# Mutating a minibinder against an actinomycete phage tail protein

The surface that the minibinder covered on this phage tail protein from Actinomycetes had two parts: a largely polar helix, and an exposed strand edge with hydrophobic side chains along it. Such an edge offers free backbone groups with which another strand can pair.

Target sequence: MDTSPAAGGLAMDNDTFFGAVSMAHNFTVAIDRSRYELGAWATASGLSVSWQVAEYRSGDHWNHPLVFPGVPQYEKIRLSRAACRDSRIVQEWLSETSIRNEPLTGAISLVNWEGQPTITWELKEFFPAAWGIEAFDSAGGSVALETLDLVHTGFLDDDLLPGNPGPPPRRAS

Starting binder, 66 residues: SIMRIILTLVDKDGETKRYEIEFDSDDYDDDEIREMMDDMFDLFDELREEHPDGSVVLELHFEPNQ

A model of the two together, with the target as the first chain:
Amino acid sequence: MDTSPAAGGLAMDNDTFFGAVSMAHNFTVAIDRSRYELGAWATASGLSVSWQVAEYRSGDHWNHPLVFPGVPQYEKIRLSRAACRDSRIVQEWLSETSIRNEPLTGAISLVNWEGQPTITWELKEFFPAAWGIEAFDSAGGSVALETLDLVHTGFLDDDLLPGNPGPPPRRAS
Amino acid sequence: SIMRIILTLVDKDGETKRYEIEFDSDDYDDDEIREMMDDMFDLFDELREEHPDGSVVLELHFEPNQ
């Protein structure tokens, strides 16, 4: 059974338009000059606002041309996932004083089922602002939600093009 | 940078217990900060095991020195 050449992973009703891509996506974070790989994240917010603003800002209302030093004017990027072994890697990363002494650069990518980036947001500068793990009992099962908040100074416009890679790969693992 | 590490337990009865440390990360090296975070993370795991019907939140907050 199932020897069909069409036995790809997407033997669905075809053209479920929006769904196939967005339902399987994960977000990854690439940090320039970092050995830390923070793993995959299930949700990210604050990215679509900047993407929408790039579409509206050209004329809309804006607004926050007044990004003053020391006062973040952009929505935070919030990443969330079920806590996992990579949560310890994030903890180790956040323990390094270097990430708090100077702005980080890097990118966030939306990655499809095959691990290919479909959209990459290259960040001008960012910092971690908060990180947390909330564990609670749900129906007798252990559930832990991990969130990472990043504050940033904006996106690079050309970094919104599909296929634009993040920083050069430096991973050894 | 000013770091705060906050660990909050809310037990099944709604009673809250909070553990908090705050420090200037410029006063410590990376190993010392990792040890502080490891200790708080270990306590987080212990509280989860001791209070399976409760809620445990570990938070880390950063504010740059300006």
């Amino acid at each position: 059974m199932d020897t069909s050449p069409a036995a790809g992973g997407l033997a669905m009703d075809n053209d479920t338009f929006f769904g196939a891509v967005s339902m399987a996506h994960n977000f990854t974070v690439a940090i320039d000059r970092s050995r830390y790989e923070l793993g995959a994240w299930a949700t990210a917010s604050g990215l679509s606002v900047s993407w929408q603003v790039a579409e509206y800002r050209s004329g809309d209302h804006w607004n926050h041309p007044l990004v003053f030093p020391g006062v973040p004017q952009y929505e935070k990027i919030r990443l969330s996932r079920a806590a996992c072994r990579d949560s310890r890697i994030v903890q180790e990363w956040l323990s390094e004083t270097s990430i708090r002494n100077e702005p980080l650069t890097g990118a966030i990518s939306l990655v499809n089922w095959e691990g290919q980036p479909t959209i990459t947001w290259e960040l001008k500068e960012f910092f971690p602002a908060a990180w947390g793990i909330e564990a609670f009992d749900s129906a007798g099962g252990s559930v832990a939600l991990e969130t990472l908040d990043l504050v940033h100074t904006g996106f690079l416009d050309d970094d919104l093009l599909p296929g634009n890679p993040g920083p050069p790969p430096r991973r050894a693992s | 940078s000013i770091m705060r590490i906050i660990l909050t337990l809310v037990d099944k009865d709604g009673e809250t217990k909070r553990y908090e440390i705050e420090f200037d990360s410029d006063d410590y090296d990376d190993d010392e900060i990792r040890e502080m975070m490891d200790d708080m993370f270990d306590l987080f795991d212990e509280l989860r095991e001791e209070h399976p019907d409760g809620s445990v939140v570990l938070e880390l907050h950063f504010e740059p020195n300006q």

All structures and binding effects described here were computed, not measured.

Target residues are marked as such throughout; all others belong to the binder. At the start, Val56, Leu58, Leu60 and Phe62 of the binder's third strand made backbone hydrogen bonds with target Ala135, Ile133, Trp131 and Ala129, respectively. The binder's helix lay across both parts of the site. Each step was built on and compared with the best design so far, called the working design.

## Step 1: Arg34His and Gly54Phe

Arg34His with Gly54Phe left predicted binding about the same, and neither was kept. In the helix, His34 rested against target Glu92 and Ser95, where arginine had only grazed the serine. Phe54, like the glycine before it, hardly engaged the target strand despite its bulk.

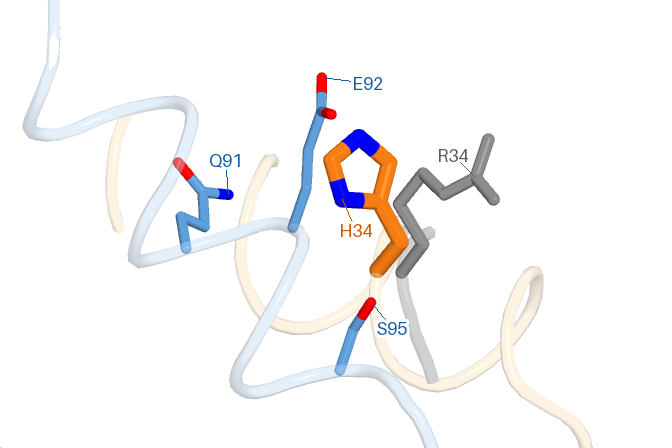
Arg34His beside target Gln91, Glu92 and Ser95, with the old side chain gray, the new one orange and target residues blue. In every panel, a dashed line is a polar contact in that particular model; the text goes by what most predictions agree on, which may be fewer bonds.

## Step 2: Phe41Asn, Leu60Ile and Phe62Ile

This trio was predicted to weaken binding and was dropped. The variant could not be placed reliably, so its contacts were unknown. Phe41 had covered target Gln91, Trp131 and Ile133, and a small polar asparagine probably suited that patch poorly, although the strand mutations may have contributed.

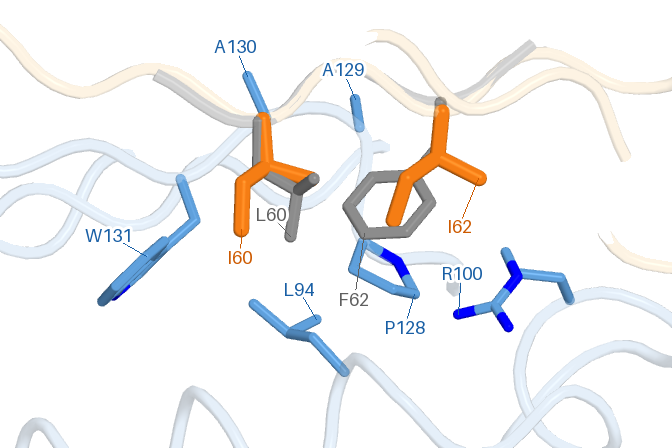
Phe62Ile and Leu60Ile, overlaid on the earlier pose, near target Leu94, Arg100, Ala129 and Trp131.

## Step 3: Gly54Val, Val56Leu and Leu58Val

The calculation strongly disfavored these mutations and gave no dependable complex. Positions 56 and 58 had paired with the target through their backbones, which the new residues could in principle also do. The old contacts therefore did not explain the loss.

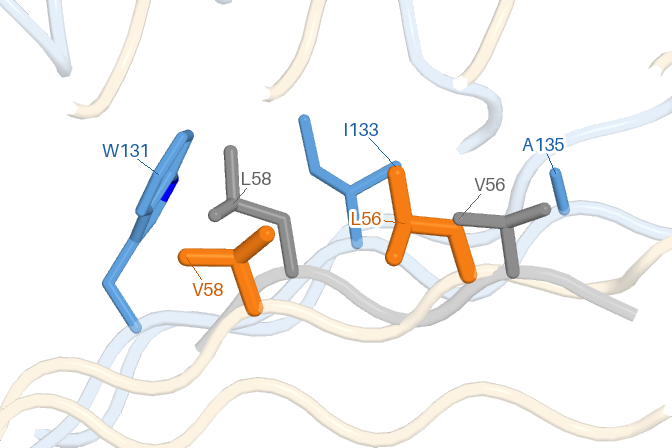
Leu58Val and Val56Leu with target Trp131, Ile133 and Ala135.

## Step 4: Asp53Asn, Val56Asp and Phe62Leu

A large predicted loss followed, so the starting sequence remained the working design. The variant's position was uncertain. Aspartate forms strands poorly and may have disturbed the pairing at 56, while leucine removed the ring that had lain against target Leu94, Arg100 and Ala129.

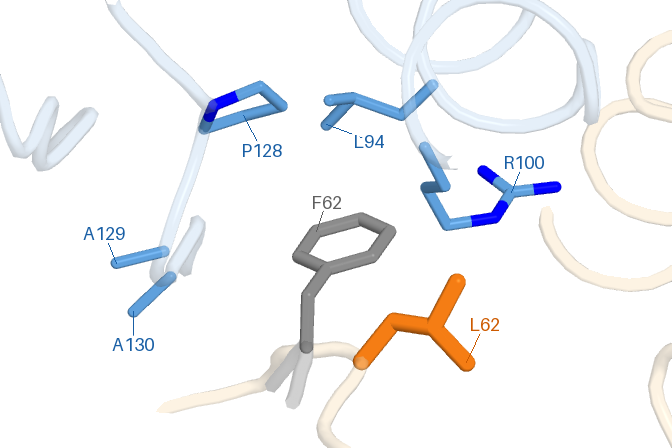
Phe62Leu, superimposed on the earlier pose, near target Leu94, Arg100 and Ala129.

## Step 5: Asp30Gln, Leu60Ile and His61Glu

This variant was predicted to bind more tightly and became the working design. In the helix, Asp30 had hydrogen-bonded to target Thr97 but held its negative charge close to target Glu96. Neutral Gln30 lay against that glutamate and hydrogen-bonded to target Ser95. Nearby, Ser25 gained a hydrogen bond to the backbone of target Ser98, and Arg34 a salt bridge to target Glu92.

Ile60 kept its contacts with target Trp131 but lost target Leu94, and position 61 stayed peripheral. Relief of charge repulsion was a plausible cause of the gain, though no mutation was tested alone.

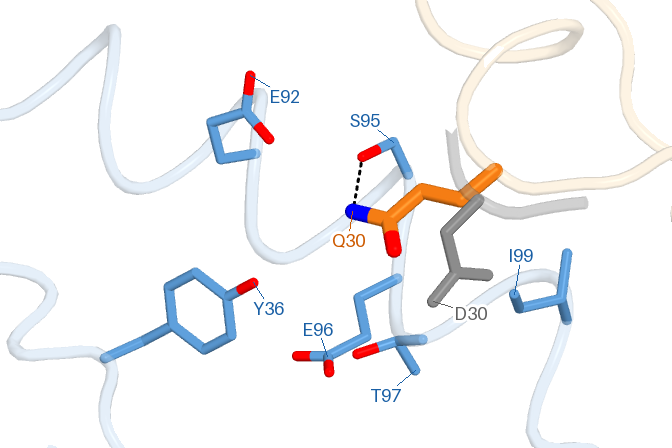
Asp30Gln among target Glu92, Ser95, Glu96 and Thr97.

## Step 6: Met3Tyr and Ile33Phe

Met3Tyr and Ile33Phe were predicted to diminish binding sharply and were discarded. Met3 had brushed target Ser98, and Ile33 had sat against target Ser95. The larger rings may have crowded this region or the binder's own core, but no trustworthy structure emerged to show it.

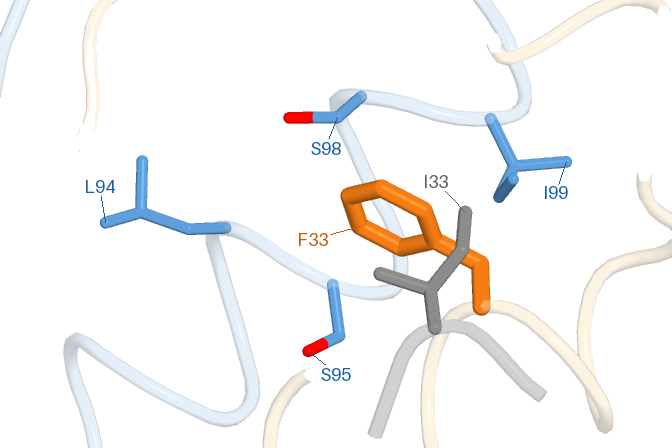
Ile33Phe beside target Leu94, Ser95, Ser98 and Ile99.

## Step 7: Gln30Met and Ile60Pro

With this pair, the binder was predicted to bind far more weakly, and its placement was unresolved. Methionine lacks the amide with which Gln30 had bonded to target Ser95. Proline has no backbone NH and distorts strands, so it probably disrupted pairing with target Trp131.

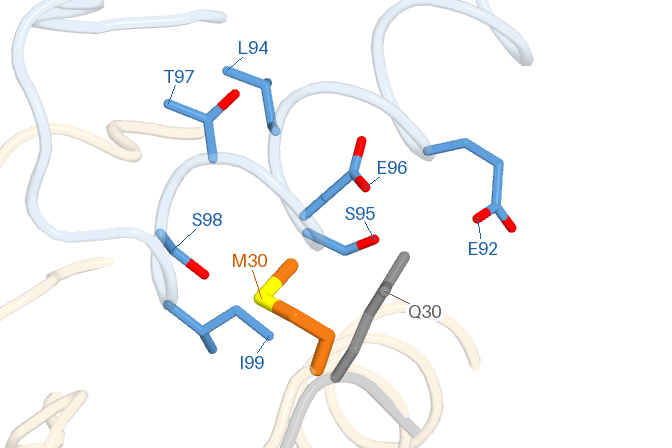
Gln30Met, laid onto the earlier pose, near target Glu92, Ser95 and Glu96.

## Step 8: Ser25Thr and Arg34Leu

Ser25Thr and Arg34Leu brought a large predicted gain, and both were carried forward. Thr25, in a loop, preserved serine's contacts with target Ser98. Leu34 gave up the salt bridge and nestled against target Glu92 and Ser95. Meanwhile, Gln30 added hydrogen bonds to target Tyr36 and the backbone of target Glu92, and Asp38 formed a salt bridge with target Arg88.

The shorter, uncharged leucine may have let the helices settle together better, although threonine's share could not be separated. Even polar target residues offer carbon atoms for packing.

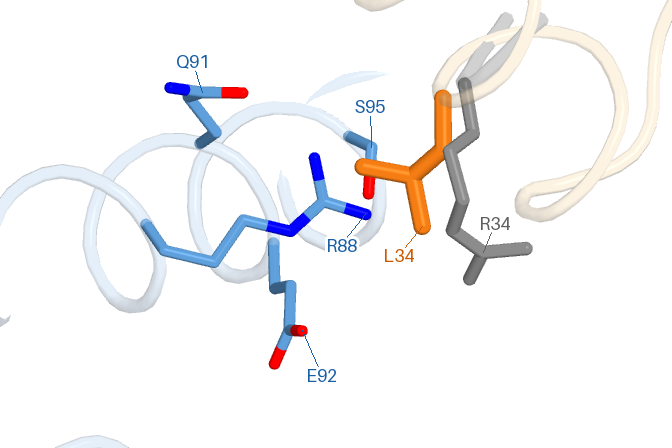
Arg34Leu with target Arg88, Gln91, Glu92 and Ser95.

## Step 9: Phe44Tyr, Phe62Ile and Asn65Leu

These mutations were predicted to weaken binding greatly and were not kept. Phe44, in the helix, had packed against target Ile133 and Ala135, whereas Tyr44 only skimmed them. Ile62 retained its backbone pairing but stopped packing against target Pro128 and Ala129, and Leu65 made no lasting contact. Target Asp137 also lost its salt bridge to Arg48 and its backbone hydrogen bond to Asp53, suggesting loosening at both ends of the strand.

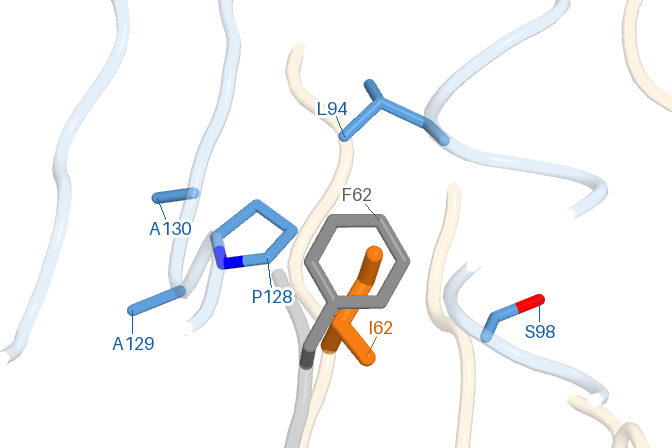
Phe62Ile near target Leu94, Ser98, Pro128 and Ala129.

## Step 10: Val57Arg and Asn65Leu

The calculation disfavored this pair. Arg57 lay against target Glu134 much as valine had, and Leu65, near the binder's end, now reached target Asn101. However, Asp53 no longer paired with target Asp137, which may have outweighed the added contact.

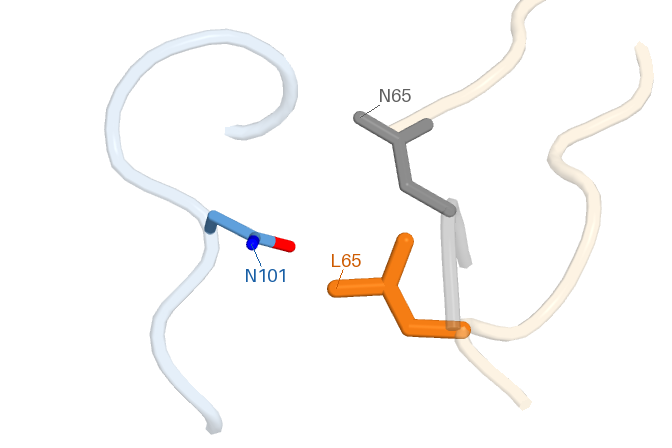
Asn65Leu beside target Asn101.

## Step 11: Val10Thr, Phe44Tyr and Val57Arg

The result was a predicted loss. Arg57 formed a salt bridge with target Glu134, but Tyr44 lost packing against target Ala135, and both Arg48 and Asp53 lost their bonds to target Asp137. Position 10, in the first strand, had no consistent target contact before or after.

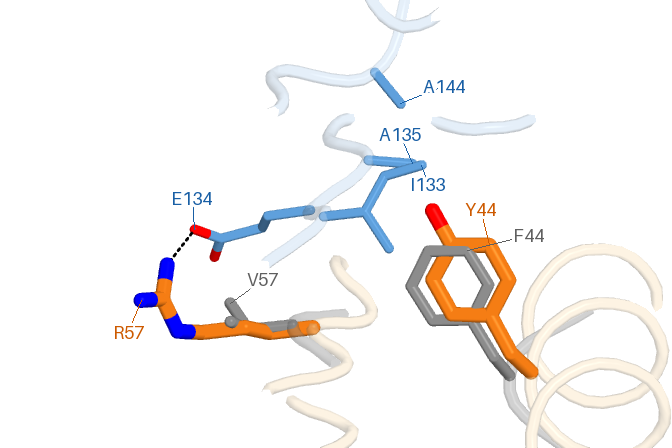
Phe44Tyr and Val57Arg with target Ile133, Glu134, Ala135 and Ala144.

## Step 12: Arg48Gln, Leu58Val and Ile60Thr

This variant was predicted to bind much more weakly and was set aside. Gln48 traded the salt bridge with target Asp137 for a hydrogen bond to target Ser142, and Asp53 came unpaired. Val58 and Thr60 kept their backbone bonds, but the smaller, polar threonine no longer packed against target Trp131. Backbone pairing alone was apparently not enough.

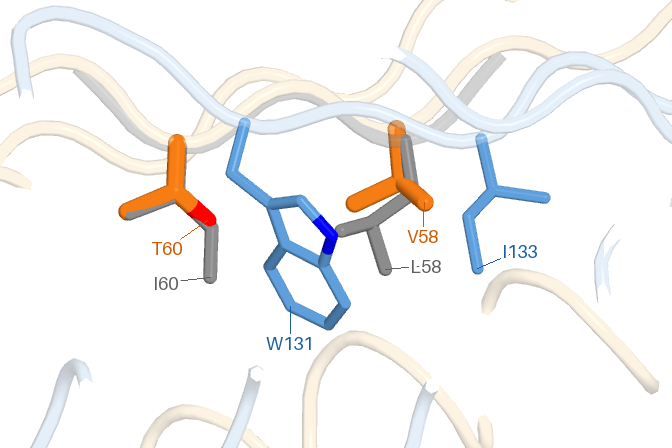
Ile60Thr and Leu58Val beside target Trp131 and Ile133.

## Step 13: Asp38Leu, Val56Ile and Ile60Met

Together these were predicted to diminish binding severely. Ile56 and Met60 preserved their predecessors' contacts, but uncharged Leu38 could not keep the salt bridge to target Arg88. Phe41 also left target Gln91, and the bonds to target Asp137 disappeared. Lost polar interactions may have accounted for much of the decline.

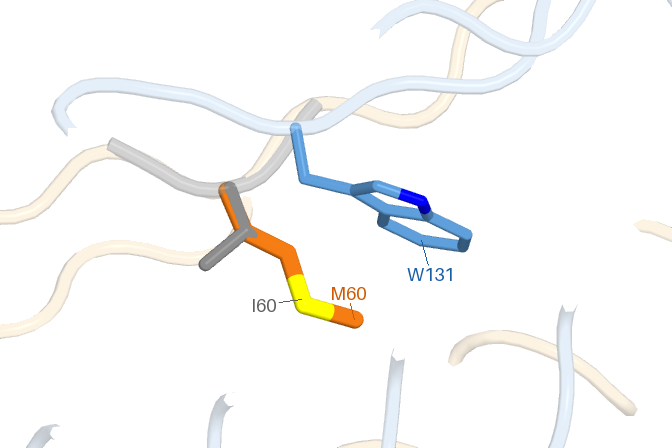
Ile60Met beside target Trp131.

## Step 14: Asp53Asn and Glu61Leu

Asp53Asn with Glu61Leu was predicted to weaken binding. Leu61 gained contact with target Ala130, but Asn53 lost the backbone bond to target Asp137. Removing a negative charge near a target aspartate thus brought no net benefit here, and the contacts did not reveal why the backbone bond broke.

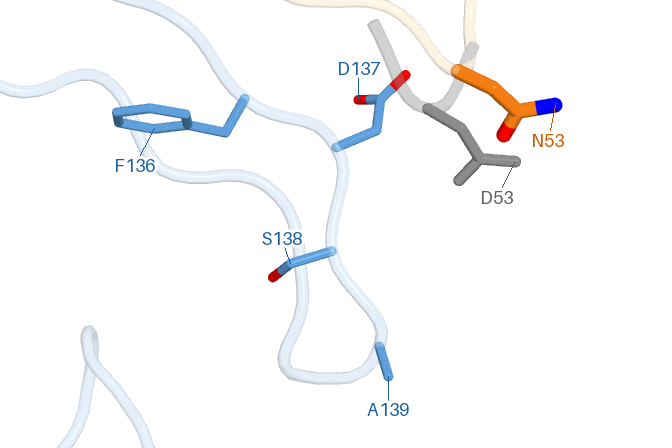
Asp53Asn near target Phe136, Asp137, Ser138 and Ala139.

## Step 15: Thr25Gln, Asp38Ser and Phe44Leu

These mutations produced a large predicted loss and no credible docked arrangement. They altered residues that had engaged target Ser98, Arg88, and Ile133 with Ala135, respectively. With so much of the interface disturbed at once, no single cause could be assigned.

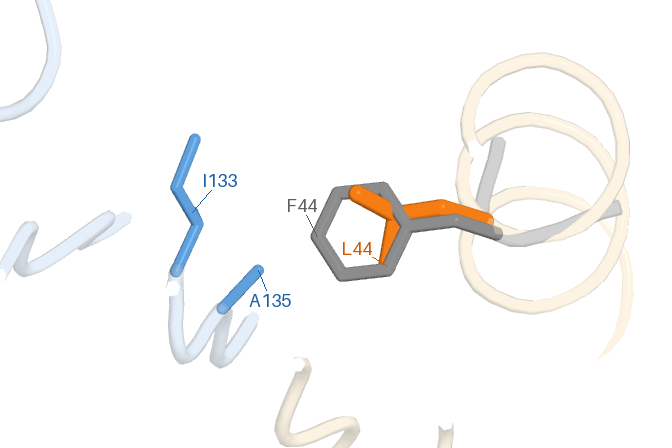
Phe44Leu, overlaid on the earlier pose, near target Ile133 and Ala135.

## Step 16: Asp38Glu, Phe41Leu and Val56His

This set was strongly disfavored by the calculation. Glu38 kept the charge yet lost the salt bridge to target Arg88, hinting that length mattered too. Leu41 still touched target Gln91 but not target Trp131 or Ile133, which the aromatic ring had spanned. His56 stayed paired with the target strand, while Asp53 did not.

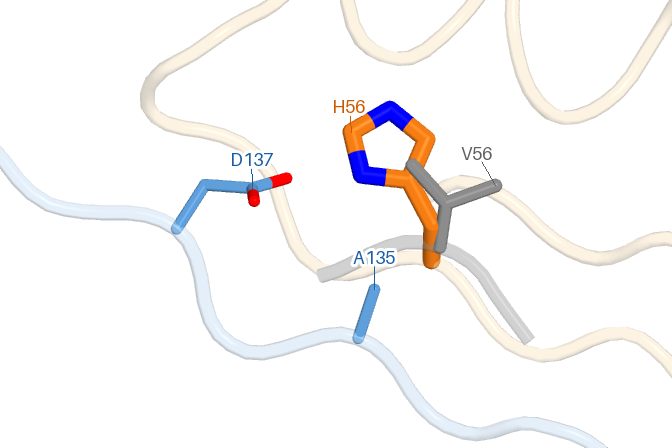
Val56His beside target Ala135 and Asp137.

## Step 17: Phe44Tyr and Val57Arg

The pair was predicted to bind far more weakly than the working design. As in step 11, Arg57 gained a salt bridge to target Glu134, while Tyr44 lost target Ala135 and the bonds to target Asp137 broke. That earlier variant differed only by Val10Thr, and the contacts did not explain its milder loss.

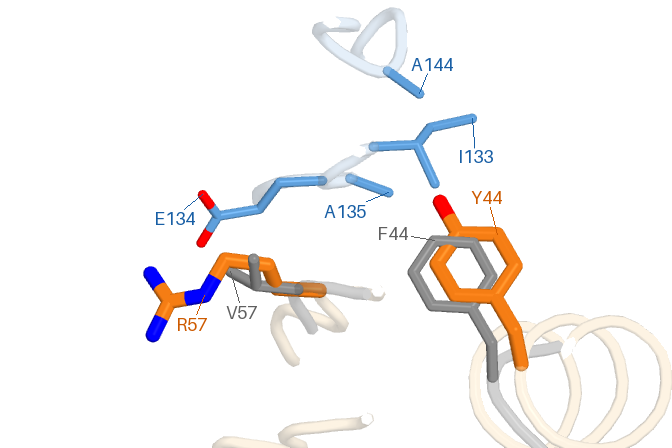
Phe44Tyr and Val57Arg near target Ile133, Glu134, Ala135 and Ala144.

## Step 18: Phe44Tyr and Ser55Lys

Phe44Tyr with Ser55Lys gave a predicted loss. Lys55 formed a salt bridge to target Glu134, which serine had scarcely reached. Yet, as in every Tyr44 variant, packing of residue 44 against target Ala135 and the bonds to target Asp137 were lost. The added hydroxyl probably fitted this nonpolar patch poorly, though it was never tested alone.

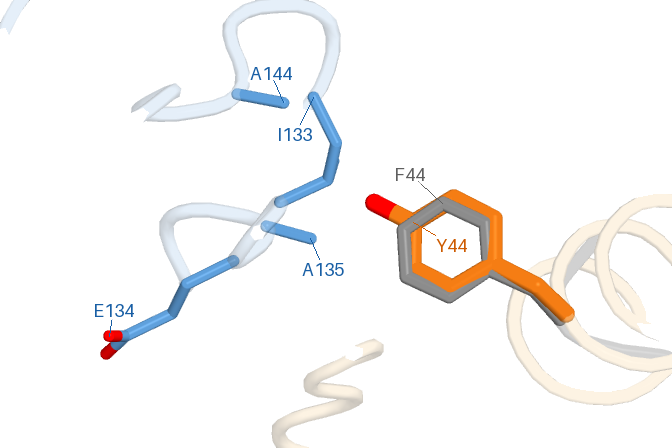
Phe44Tyr with target Ile133, Glu134, Ala135 and Ala144.

## Step 19: Gln30Asp and Glu61Phe

These mutations were predicted to weaken binding greatly and were rejected. Phe61 packed against target Ala130. Asp30 bonded to target Thr97 and Arg100, but it sat near the like charge of target Glu96 again and lacked glutamine's hydrogen bonds to target Tyr36, Glu92 and Ser95. Ser1 and Thr25 also let go of target Ser98. Read alongside step 5, this suggested a preference for a neutral amide at position 30.

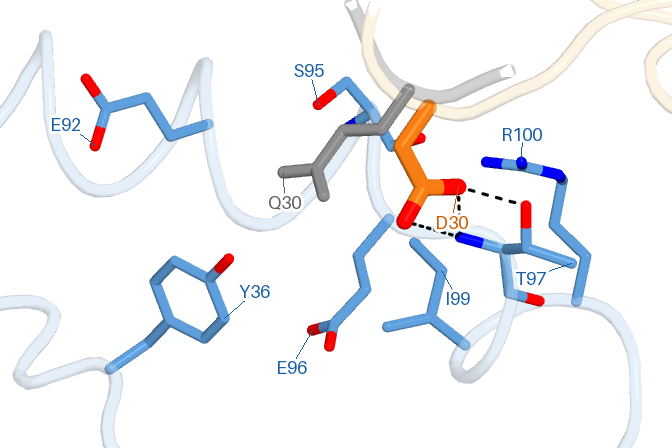
Gln30Asp among target Tyr36, Ser95, Glu96, Thr97 and Arg100.

## The final design

The best design was that of step 8, carrying Ser25Thr, Asp30Gln, Arg34Leu, Leu60Ile and His61Glu. Its interface was modelled with confidence, and it was predicted to bind far more tightly than the start.

Final sequence: SIMRIILTLVDKDGETKRYEIEFDTDDYDQDEILEMMDDMFDLFDELREEHPDGSVVLEIEFEPNQ

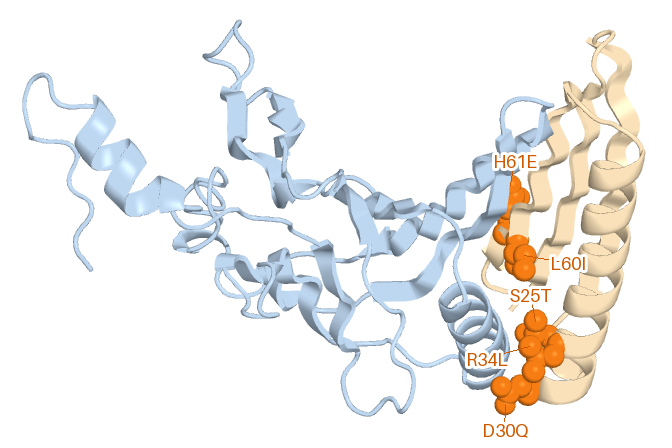
The final complex, with the target pale blue, the binder pale orange and side chains that differ from the start as orange spheres.

## What this target wanted from a binder

Because mutations came in groups, preferences at single positions remained inferences. Along the target helix, where the gains appeared, the predictions favored neutral, hydrogen-bonding glutamine at binder position 30, leucine at 34, and aspartate at 38 facing target Arg88. Ile33 and Met37 supplied packing, and a small hydroxyl residue at 25 held target Ser98.

Along the target strand, they favored backbone pairing through positions 53, 56, 58, 60 and 62, with isoleucine at 60 against target Trp131. Phenylalanines at 41, 44 and 62 covered the hydrophobic patches, and Arg48 paired with target Asp137.

The predictions argued against an acid at 30, tyrosine at 44, smaller replacements for the phenylalanines, added rings at 3 and 33, and proline in the paired strand. New salt bridges to target Glu134 never made up for the losses that accompanied them, so the favored design was one that kept its hold on target Asp137 while fitting the target helix closely.